Designing a minibinder against a Rossmann fold domain

The surface this binder covers on its target, a Rossmann fold domain-containing protein from Erythrobacter sp., is made of two helices, the loops that follow them and a stretch of beta strand. It mixes charged and hydrophobic side chains with exposed backbone. The binder is a helical protein of 86 residues. All structures and outcomes here are computed predictions, and none comes from an experiment.

Target sequence: MALAQYQVSELPESPLEASAAFFAEHLDAARSVACGGDLLIILPSAGPDHAEWRQAVARDMARDAAPSRVNVIGAGDQAQKETLIRYLADAKGVTGHYSQTND

Starting binder: NPLLEEFEKTELSEDDLKEIAKEFLEILKENPETGIDADTQAKSFEASGDLKEALKNFVLMFGLNNESVAEKHLSVIRRVVKRKKQ

Structure prediction before any mutation:
């Protein structure tokens, strides 16, 4: 019911280093949160070269957690971040998506 | 989006909504580049408790992320809404 948030404050700049760090440092904790219900993973803003690994995280975590929802956002702008959080909190039927805010 | 506003106002049967959901899932299977798993999405639609709201939210999210695929989903909604207004 309630949307849990798992926020990652920083990741390495390159896609390979960032994805490796996410899986090594955050995956187990995020999976534990998703066991308790719907989850939003909040990552730092990133360019399009990160989109594929981030979408794969959203897809595979949503698959494991279904019917609980798991979504991922890349959040640079605080106002857009808050808007997405509010939207996703009640967005029945939205799972497995990665979105990047406009910066 | 005017179409989604009209969709919200249009009275649709549960069968109409299930038709839309089925077509949404087929579009996902045909467009694997979106990265959205159709079986996962089907479970989310079933668990939502409000299929019309879930379908609306689903399309809105695609509009933010993948306009070309979002238009395919909007075309399904447009067809069903237009049929009900005739």
């Amino acid at each position: 019911m309630a949307l849990a948030q798992y926020q990652v404050s920083e990741l390495p700049e390159s896609p390979l280093e960032a994805s490796a760090a996410f899986f090594a440092e955050h995956l187990d904790a995020a999976r534990s949160v998703a066991c308790g219900g719907d989850l939003l993973i909040i990552l730092p803003s990133a360019g399009p070269d990160h989109a594929e690994w981030r979408q794969a995280v959203a897809r595979d975590m949503a698959r494991d957690a279904a019917p609980s929802r798991v979504n991922v956002i890349g959040a640079g702008d605080q106002a857009q971040k808050e808007t997405l959080i509010r939207y996703l909190a009640d967005a029945k039927g939205v799972t497995g998506h990665y979105s990047q805010t406009n910066d | 989006n005017p179409l989604l506003e009209e969709f919200e106002k249009t009275e649709l049967s549960e069968d109409d909504l299930k038709e839309i959901a089925k077509e949404f899932l087929e579009i996902l299977k045909e467009n694997p580049e979106t990265g959205i798993d159709a079986d996962t999405q089907a479970k989310s639609f079933e668990a939502s408790g409000d299929l019309k709201e879930a379908l609306k939210n689903f399309v809105l999210m695609f509009g933010l992320n993948n306009e070309s695929v979002a238009e395919k989903h909007l075309s399904v909604i447009r067809r069903v809404v237009k049929r009900k207004k005739q």

At the start, the binder meets the target through its third and fourth helices and the neighboring loops. Each candidate makes one or more replacements in the working design, the best binder so far, and is compared with it.

1. How does the starting binder fare with Q41->L + L64->D? It ranks far lower, and both replacements are dropped. Binder Q41, in helix 3, hydrogen-bonds to the backbone of target G93, while L64 in helix 4 makes no lasting contact with the target. Leucine cannot form that side-chain bond, and aspartate puts a charge where a hydrophobic residue may support the binder's fold. Either could be costly, but the candidate cannot be placed reliably on the target and the causes cannot be separated.

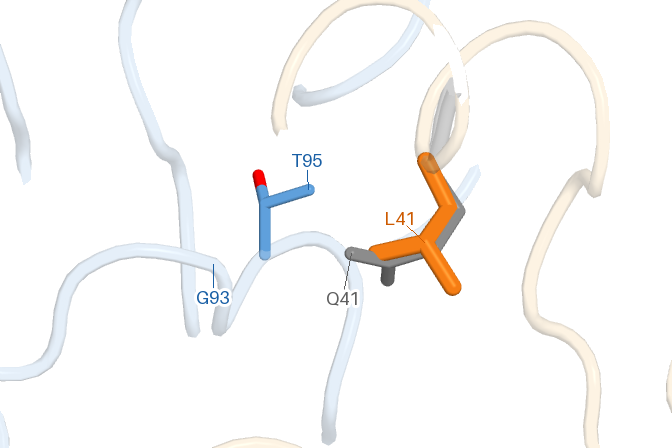
Q41->L near target G93 and T95, with the variant laid onto the earlier pose, the old side chain in gray, the new one in orange and target residues in blue. Only one of the repeated predictions is pictured each time, with dashes for its possible hydrogen bonds; the text follows the consensus of the predictions, so the two can differ.

2. What does L60->F do in helix 4? This candidate ranks higher and becomes the working design. The binder's leucine only grazes Y87 on a target helix, whereas phenylalanine rests against it. The larger, flat side chain probably fills a gap and gives the tyrosine an aromatic partner.

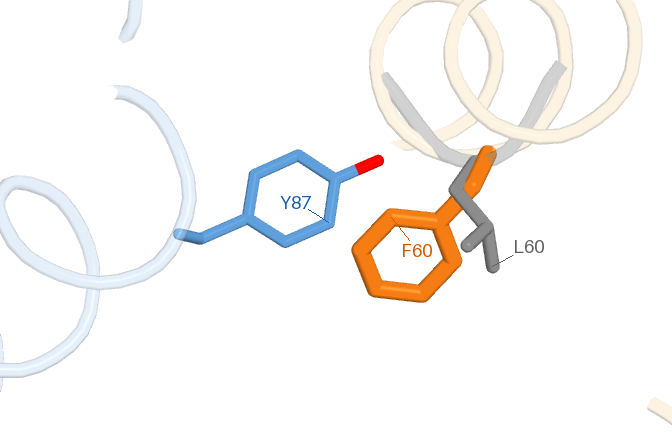
L60->F beside target Y87.

3. How does F58->S + F62->M, also in helix 4, compare? The predicted effect is positive, and both replacements are carried forward. Binder F58 lightly touches target G93, V94 and H97, and serine keeps only the slight contact with V94. Binder F62 lies against target H97, which methionine merely brushes. A backbone hydrogen bond between binder N57 and target Y87 also disappears. These losses do not explain the gain, though removing bulky rings may let the helix settle more comfortably.

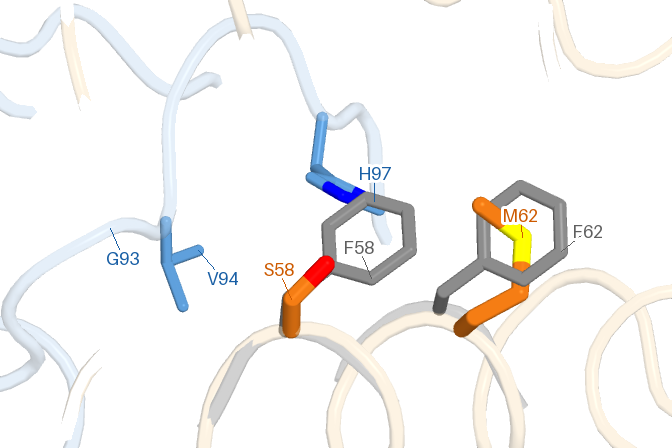
F58->S + F62->M with target G93, V94 and H97.

4. What follows from E53->D + A54->R + N57->E + M61->H? Predicted affinity is much lower, and the working design stands. Binder E53 skims target K92, and A54 sits against it. Binder N57 hydrogen-bonds to target Y87 and the K92 backbone and touches A91, while M61 nestles among target L88, V94 and H97. The candidate has no dependable pose in which to read new contacts. Arginine beside a lysine, a charge in place of the amide and a polar ring in a hydrophobic patch are all plausible liabilities.

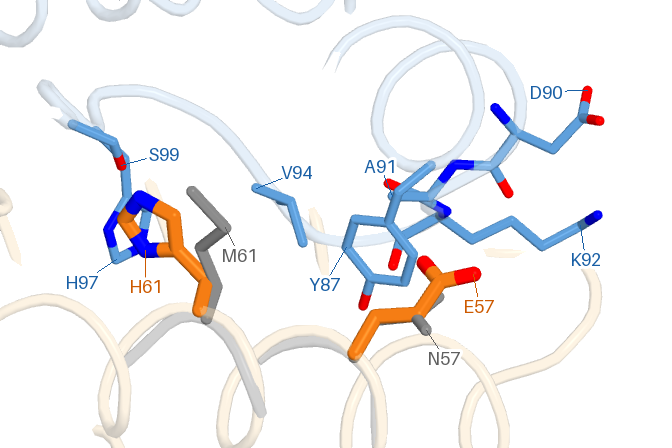
M61->H and N57->E, laid onto the earlier pose, near target Y87, A91, K92, V94 and H97.

5. Where does A21->M + I36->V rank? It ranks worse and is set aside. Binder position 21, in helix 2, stays clear of the target with either residue. In the loop before helix 3, valine still meets target H97 as I36 does, but neighboring binder G35 loses its backbone hydrogen bond to target Q55. That points toward the loop, although this pair alone cannot settle the cause.

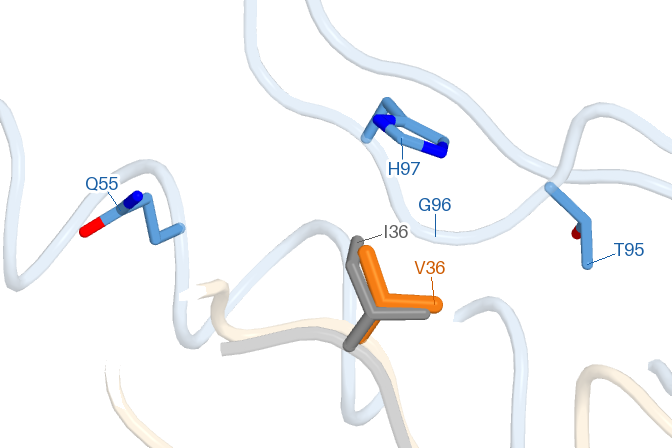
I36->V with target Q55, T95, G96 and H97.

6. What is the effect of T40->I + F60->L? The pair is predicted to be very harmful and is not kept. In helix 3, isoleucine retains the threonine's contacts with target A62 and R63 and adds R59, while leucine at 60 still lies against target Y87. Farther along helix 3, binder K43 and A47 let go of target A66 and P67, though S44 gains contact with target G93. Binder N57 trades its hydrogen bond to Y87 for a backbone one. The bulkier residue at 40 may tilt the helix, but the candidate also undoes the earlier gain at 60, so neither replacement can take all the blame.

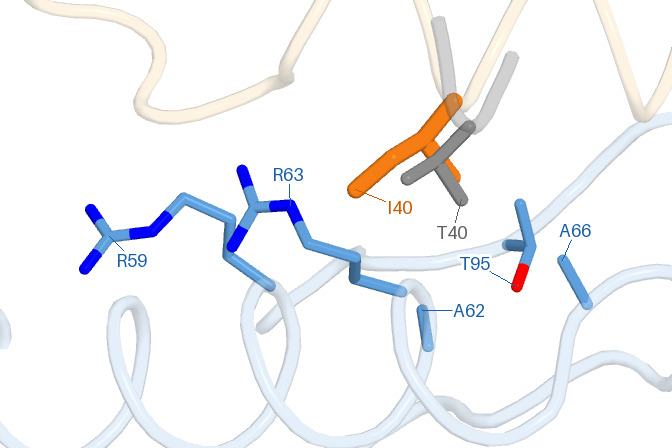
T40->I among target R59, A62, R63, A66 and T95.

7. What happens with I36->V alone? It ranks lower, so isoleucine stays. Valine again keeps contact with target H97, and the backbone hydrogen bond to target Q55 passes from binder G35 to T34. This replacement is therefore enough to cause a decline without A21->M. The loss of a single methylene group apparently changes how the loop sits.

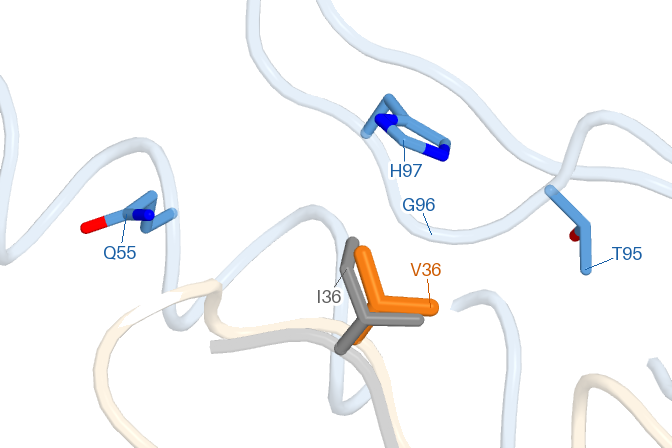
I36->V on its own, near target Q55, G96 and H97.

8. Does P2->A in helix 1 change the ranking? It is predicted to be harmless, with no clear gain, and the working design keeps its proline. Neither residue has a persistent contact with the target, so a neutral result near the binder's N-terminus is unsurprising.

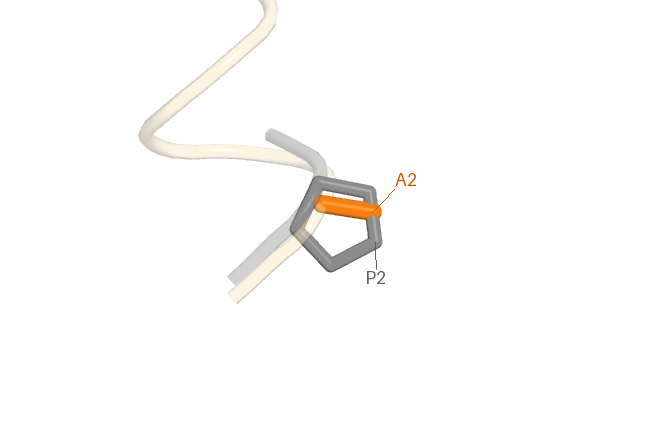
P2->A, with no target residue close enough to be drawn.

9. How does A21->M + F60->E perform? It ranks about level with the working design, which is retained. Binder position 21 again stays off the target. Glutamate at 60 exchanges ring packing for a hydrogen bond to target Y87, while binder N57 loses its own bond to that residue. Tyrosine offers both a ring and a hydroxyl, so a polar partner may compensate for an aromatic one, assuming M21 is not masking a loss.

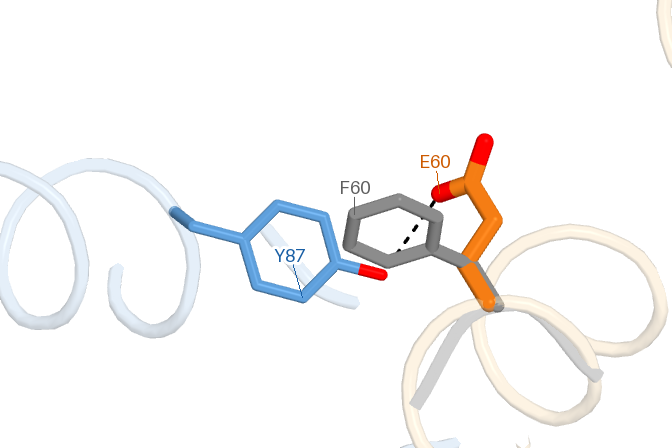
F60->E beside target Y87.

10. What comes of K43->R + N57->H? Predicted affinity is lower, and neither is adopted. Arginine in helix 3 keeps the lysine's contact with target A66 and adds a hydrogen bond to its backbone, and binder M61 gains contact with target L84. Histidine at 57 preserves the interactions with target Y87 and A91 but lacks the bond to the K92 backbone. That bond may be worth more than the additions, though the two replacements are not tested separately.

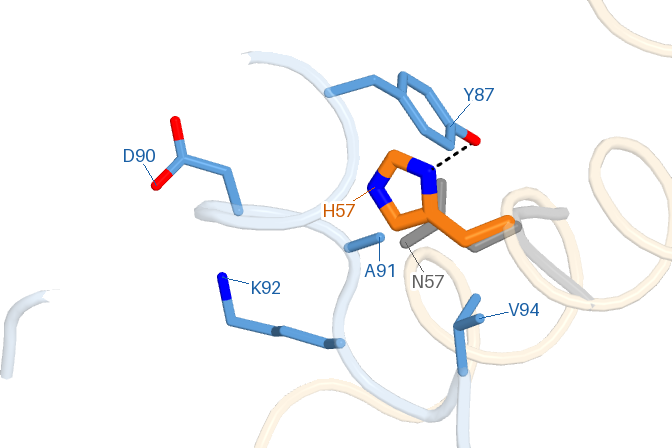
N57->H with target Y87, A91 and K92.

11. How does A54->W in helix 4 turn out? It ranks far worse, and alanine remains. The binder's methyl group fits against target K92, whereas tryptophan leans on G93. Binder Q41 switches its hydrogen bond from the backbone of target G93 to that of T95, and binder S44 bonds to G93 instead. Binder D37 gains contact with target R59, but T40 and K43 lose target R63 and A66. The large ring seems to crowd the target loop and disturb the seating of helix 3.

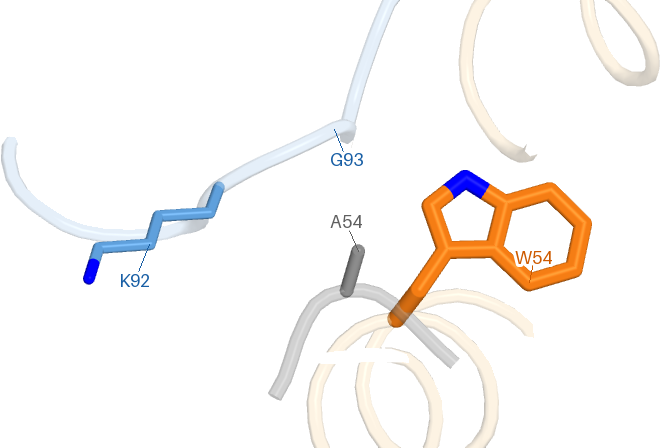
A54->W beside target K92 and G93.

12. What does I36->F + F60->I bring? The predicted effect is strongly negative, so the working design is unchanged. Phenylalanine at 36 covers target G96 as well as H97, while isoleucine at 60 hardly reaches target Y87. Binder G35 loses its bond to target Q55, and binder N65 loses its hydrogen bonds to H97 and S99 on the target strand. New contacts from binder S44 to target G93 and from E53 to K92 do not make up the difference. An oversized loop residue and a weaker hold on Y87 may both contribute.

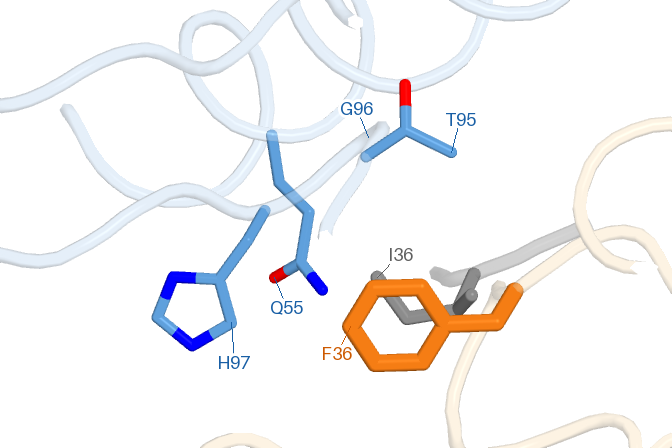
I36->F with target Q55, T95, G96 and H97.

13. Where does I36->A leave the design? It ranks much lower and is discarded. Alanine gives up target H97 and only brushes Q55. The hydrogen bonds from binder G35 to target Q55 and from N65 to H97 and S99 vanish, although binder S44 and N57 pick up contacts with target G93 and V94. Because this is a lone replacement, it suggests that isoleucine braces the loop and supports interactions beyond its own.

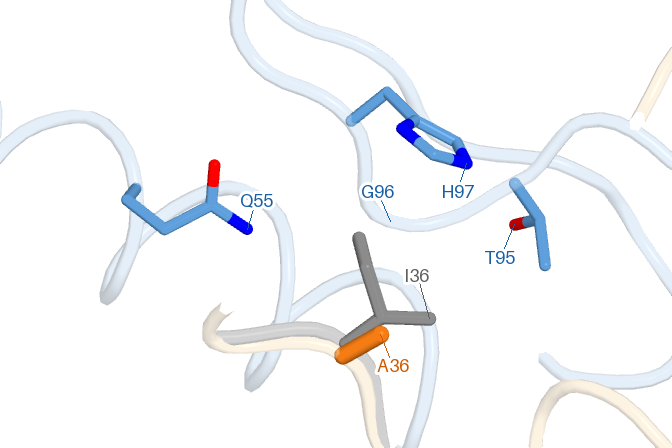
I36->A near target Q55, G96 and H97.

14. What is predicted for T34->G + I36->N + T40->V + N57->F? Together they rank far worse, and none is kept. The binder shifts on the target. Position 34 loses its faint contact with target Q55, position 36 leaves H97 and just reaches Q100, and position 40 moves from A62 and R63 to A51, E52 and Q55. Phenylalanine at 57 forfeits the asparagine's hydrogen bonds and lodges among target L84, Y87, L88, V94 and H97. Binder Q41 newly bonds to target H97 and F60 meets L84, but binder K43, A47 and D50 detach from target A66, P67 and K92. The new hydrophobic packing appears to be a poor trade for the original fit.

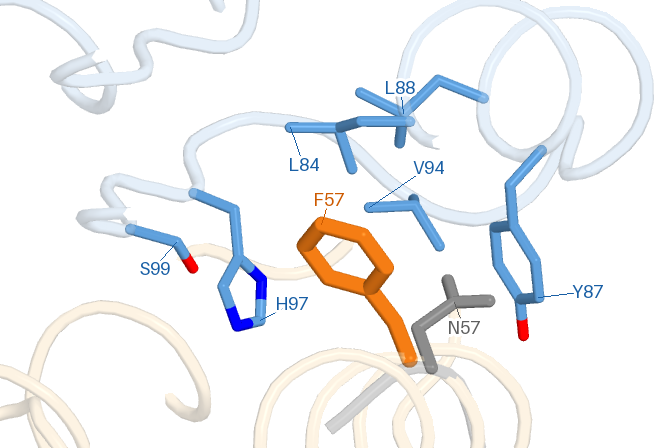
N57->F among target L84, Y87, L88, V94 and H97, with the old binder laid onto the new pose.

15. Does F24->Y in helix 2 make a difference? The predicted effect is roughly neutral, and it is not carried forward. Neither ring engages the target. Elsewhere, binder S58 gains a hydrogen bond to the backbone of target G93, which shows that an added bond need not improve the ranking.

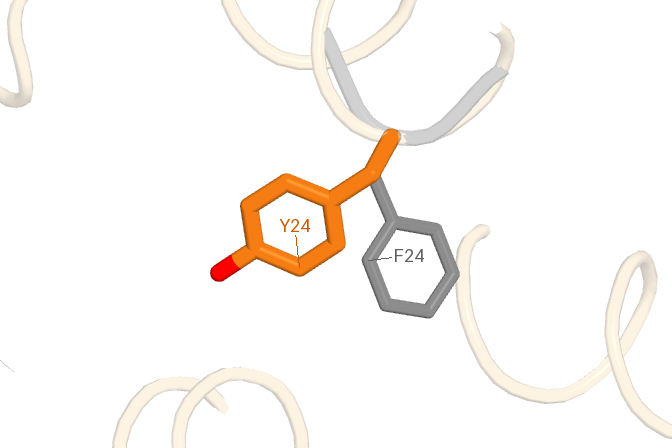
F24->Y, with no target residue near enough to be drawn.

16. How does A21->M + S44->N + G63->S + E67->P fare? The set is predicted to be helpful, and all four enter the working design. Binder S44 in helix 3 only skims target R69, G93, V94 and T95. The longer asparagine hydrogen-bonds to the backbones of target P67 and G93 and rests on T95, while binder F45 gains contact with G93. Binder positions 21, 63 and 67 stay off the target, though they could affect the fold. An amide bridging two target loops is an attractive explanation, but no candidate isolates it.

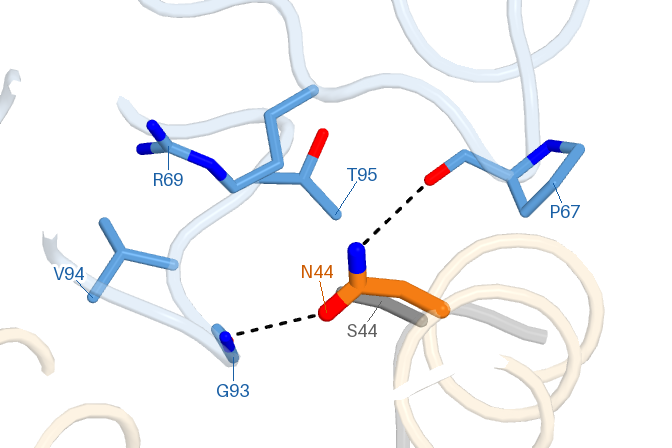
S44->N with target P67, R69, G93, V94 and T95.

17. What does I36->G do to this working design? Predicted affinity is far lower, so isoleucine is retained. Binder I36 lies across target G96 and H97, and glycine holds neither. Binder G35 again loses its bond to target Q55, and a new contact between binder N44 and target G93 does not compensate. Removing the side chain probably both empties the contact and loosens the loop.

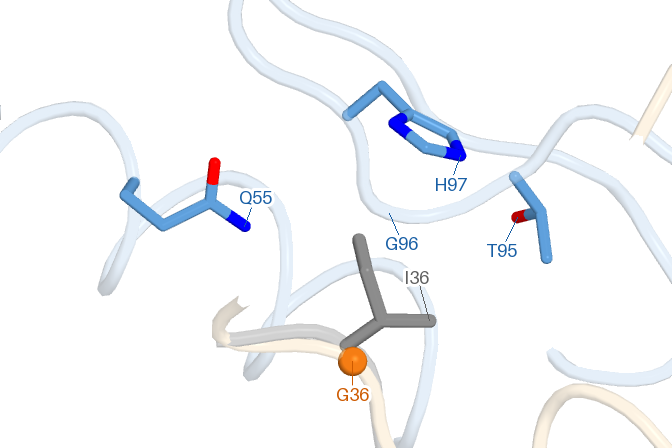
I36->G near target Q55, T95, G96 and H97.

18. How does E53->G + F60->N in helix 4 compare? It ranks lower and is dropped. Binder position 53 grazes target K92 with either residue, while asparagine at 60 scarcely meets target Y87. Binder N57 exchanges its hydrogen bond to Y87 for a backbone one, and N44 gains contact with target G93. Asparagine may be too short to bond as glutamate does at 60, and glycine may also destabilize the helix.

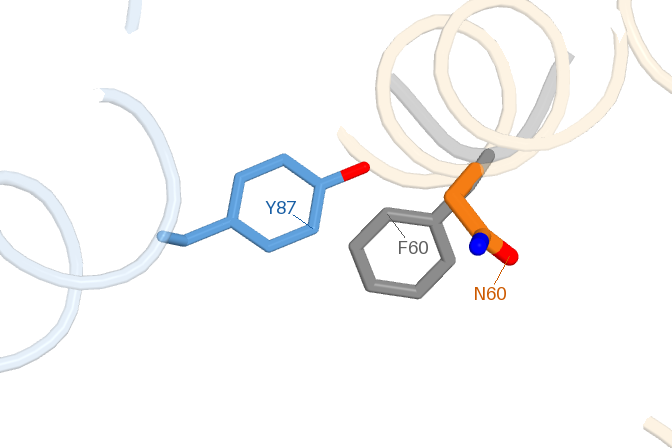
F60->N beside target Y87.

The best design overall is candidate 16, which ranks far higher than the start and has a confidently predicted interface. It carries A21->M + S44->N + F58->S + L60->F + F62->M + G63->S + E67->P.

Final binder: NPLLEEFEKTELSEDDLKEIMKEFLEILKENPETGIDADTQAKNFEASGDLKEALKNSVFMMSLNNPSVAEKHLSVIRRVVKRKKQ

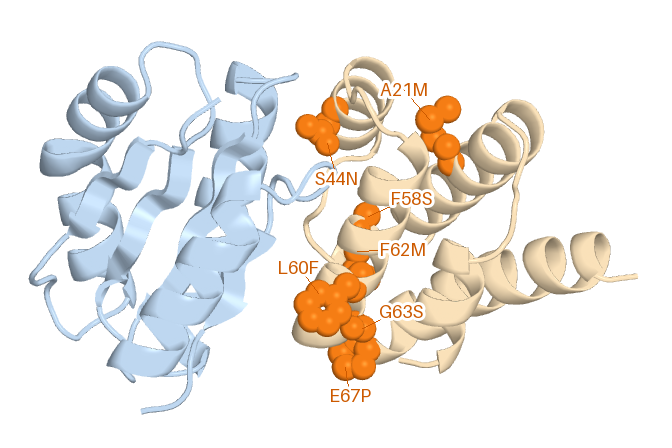
The final complex, with the target in pale blue, the binder in pale orange and side chains that differ from the start as orange spheres.

For this target, the predictions favor a close fit at a few binder positions, with the clearest evidence at 36, 54 and 60. Position 36 wants isoleucine against target G96 and H97, with neighboring G35 bonded to Q55. Position 54 does much better with alanine than with tryptophan beside target K92. Position 60 favors phenylalanine against target Y87, with a hydrogen-bonding glutamate as a possible alternative.

Evidence from combined replacements is less certain. It favors amides at binder 41, 44 and 57 to engage the exposed backbone of target P67, K92 and G93, threonine at 40 against A62 and R63, and methionine at 61 in the hydrophobic patch around L88 and V94. Serine at 58 and methionine at 62 do better as a pair than two phenylalanines. The salt bridge from binder D37 to target R63 and the bonds from N65 to the target strand belong to the final interface, though neither residue is varied. The predictions argue against shrinking position 36, crowding the target loop at K92 and G93, and giving up hydrogen bonds to its backbone for extra bulk.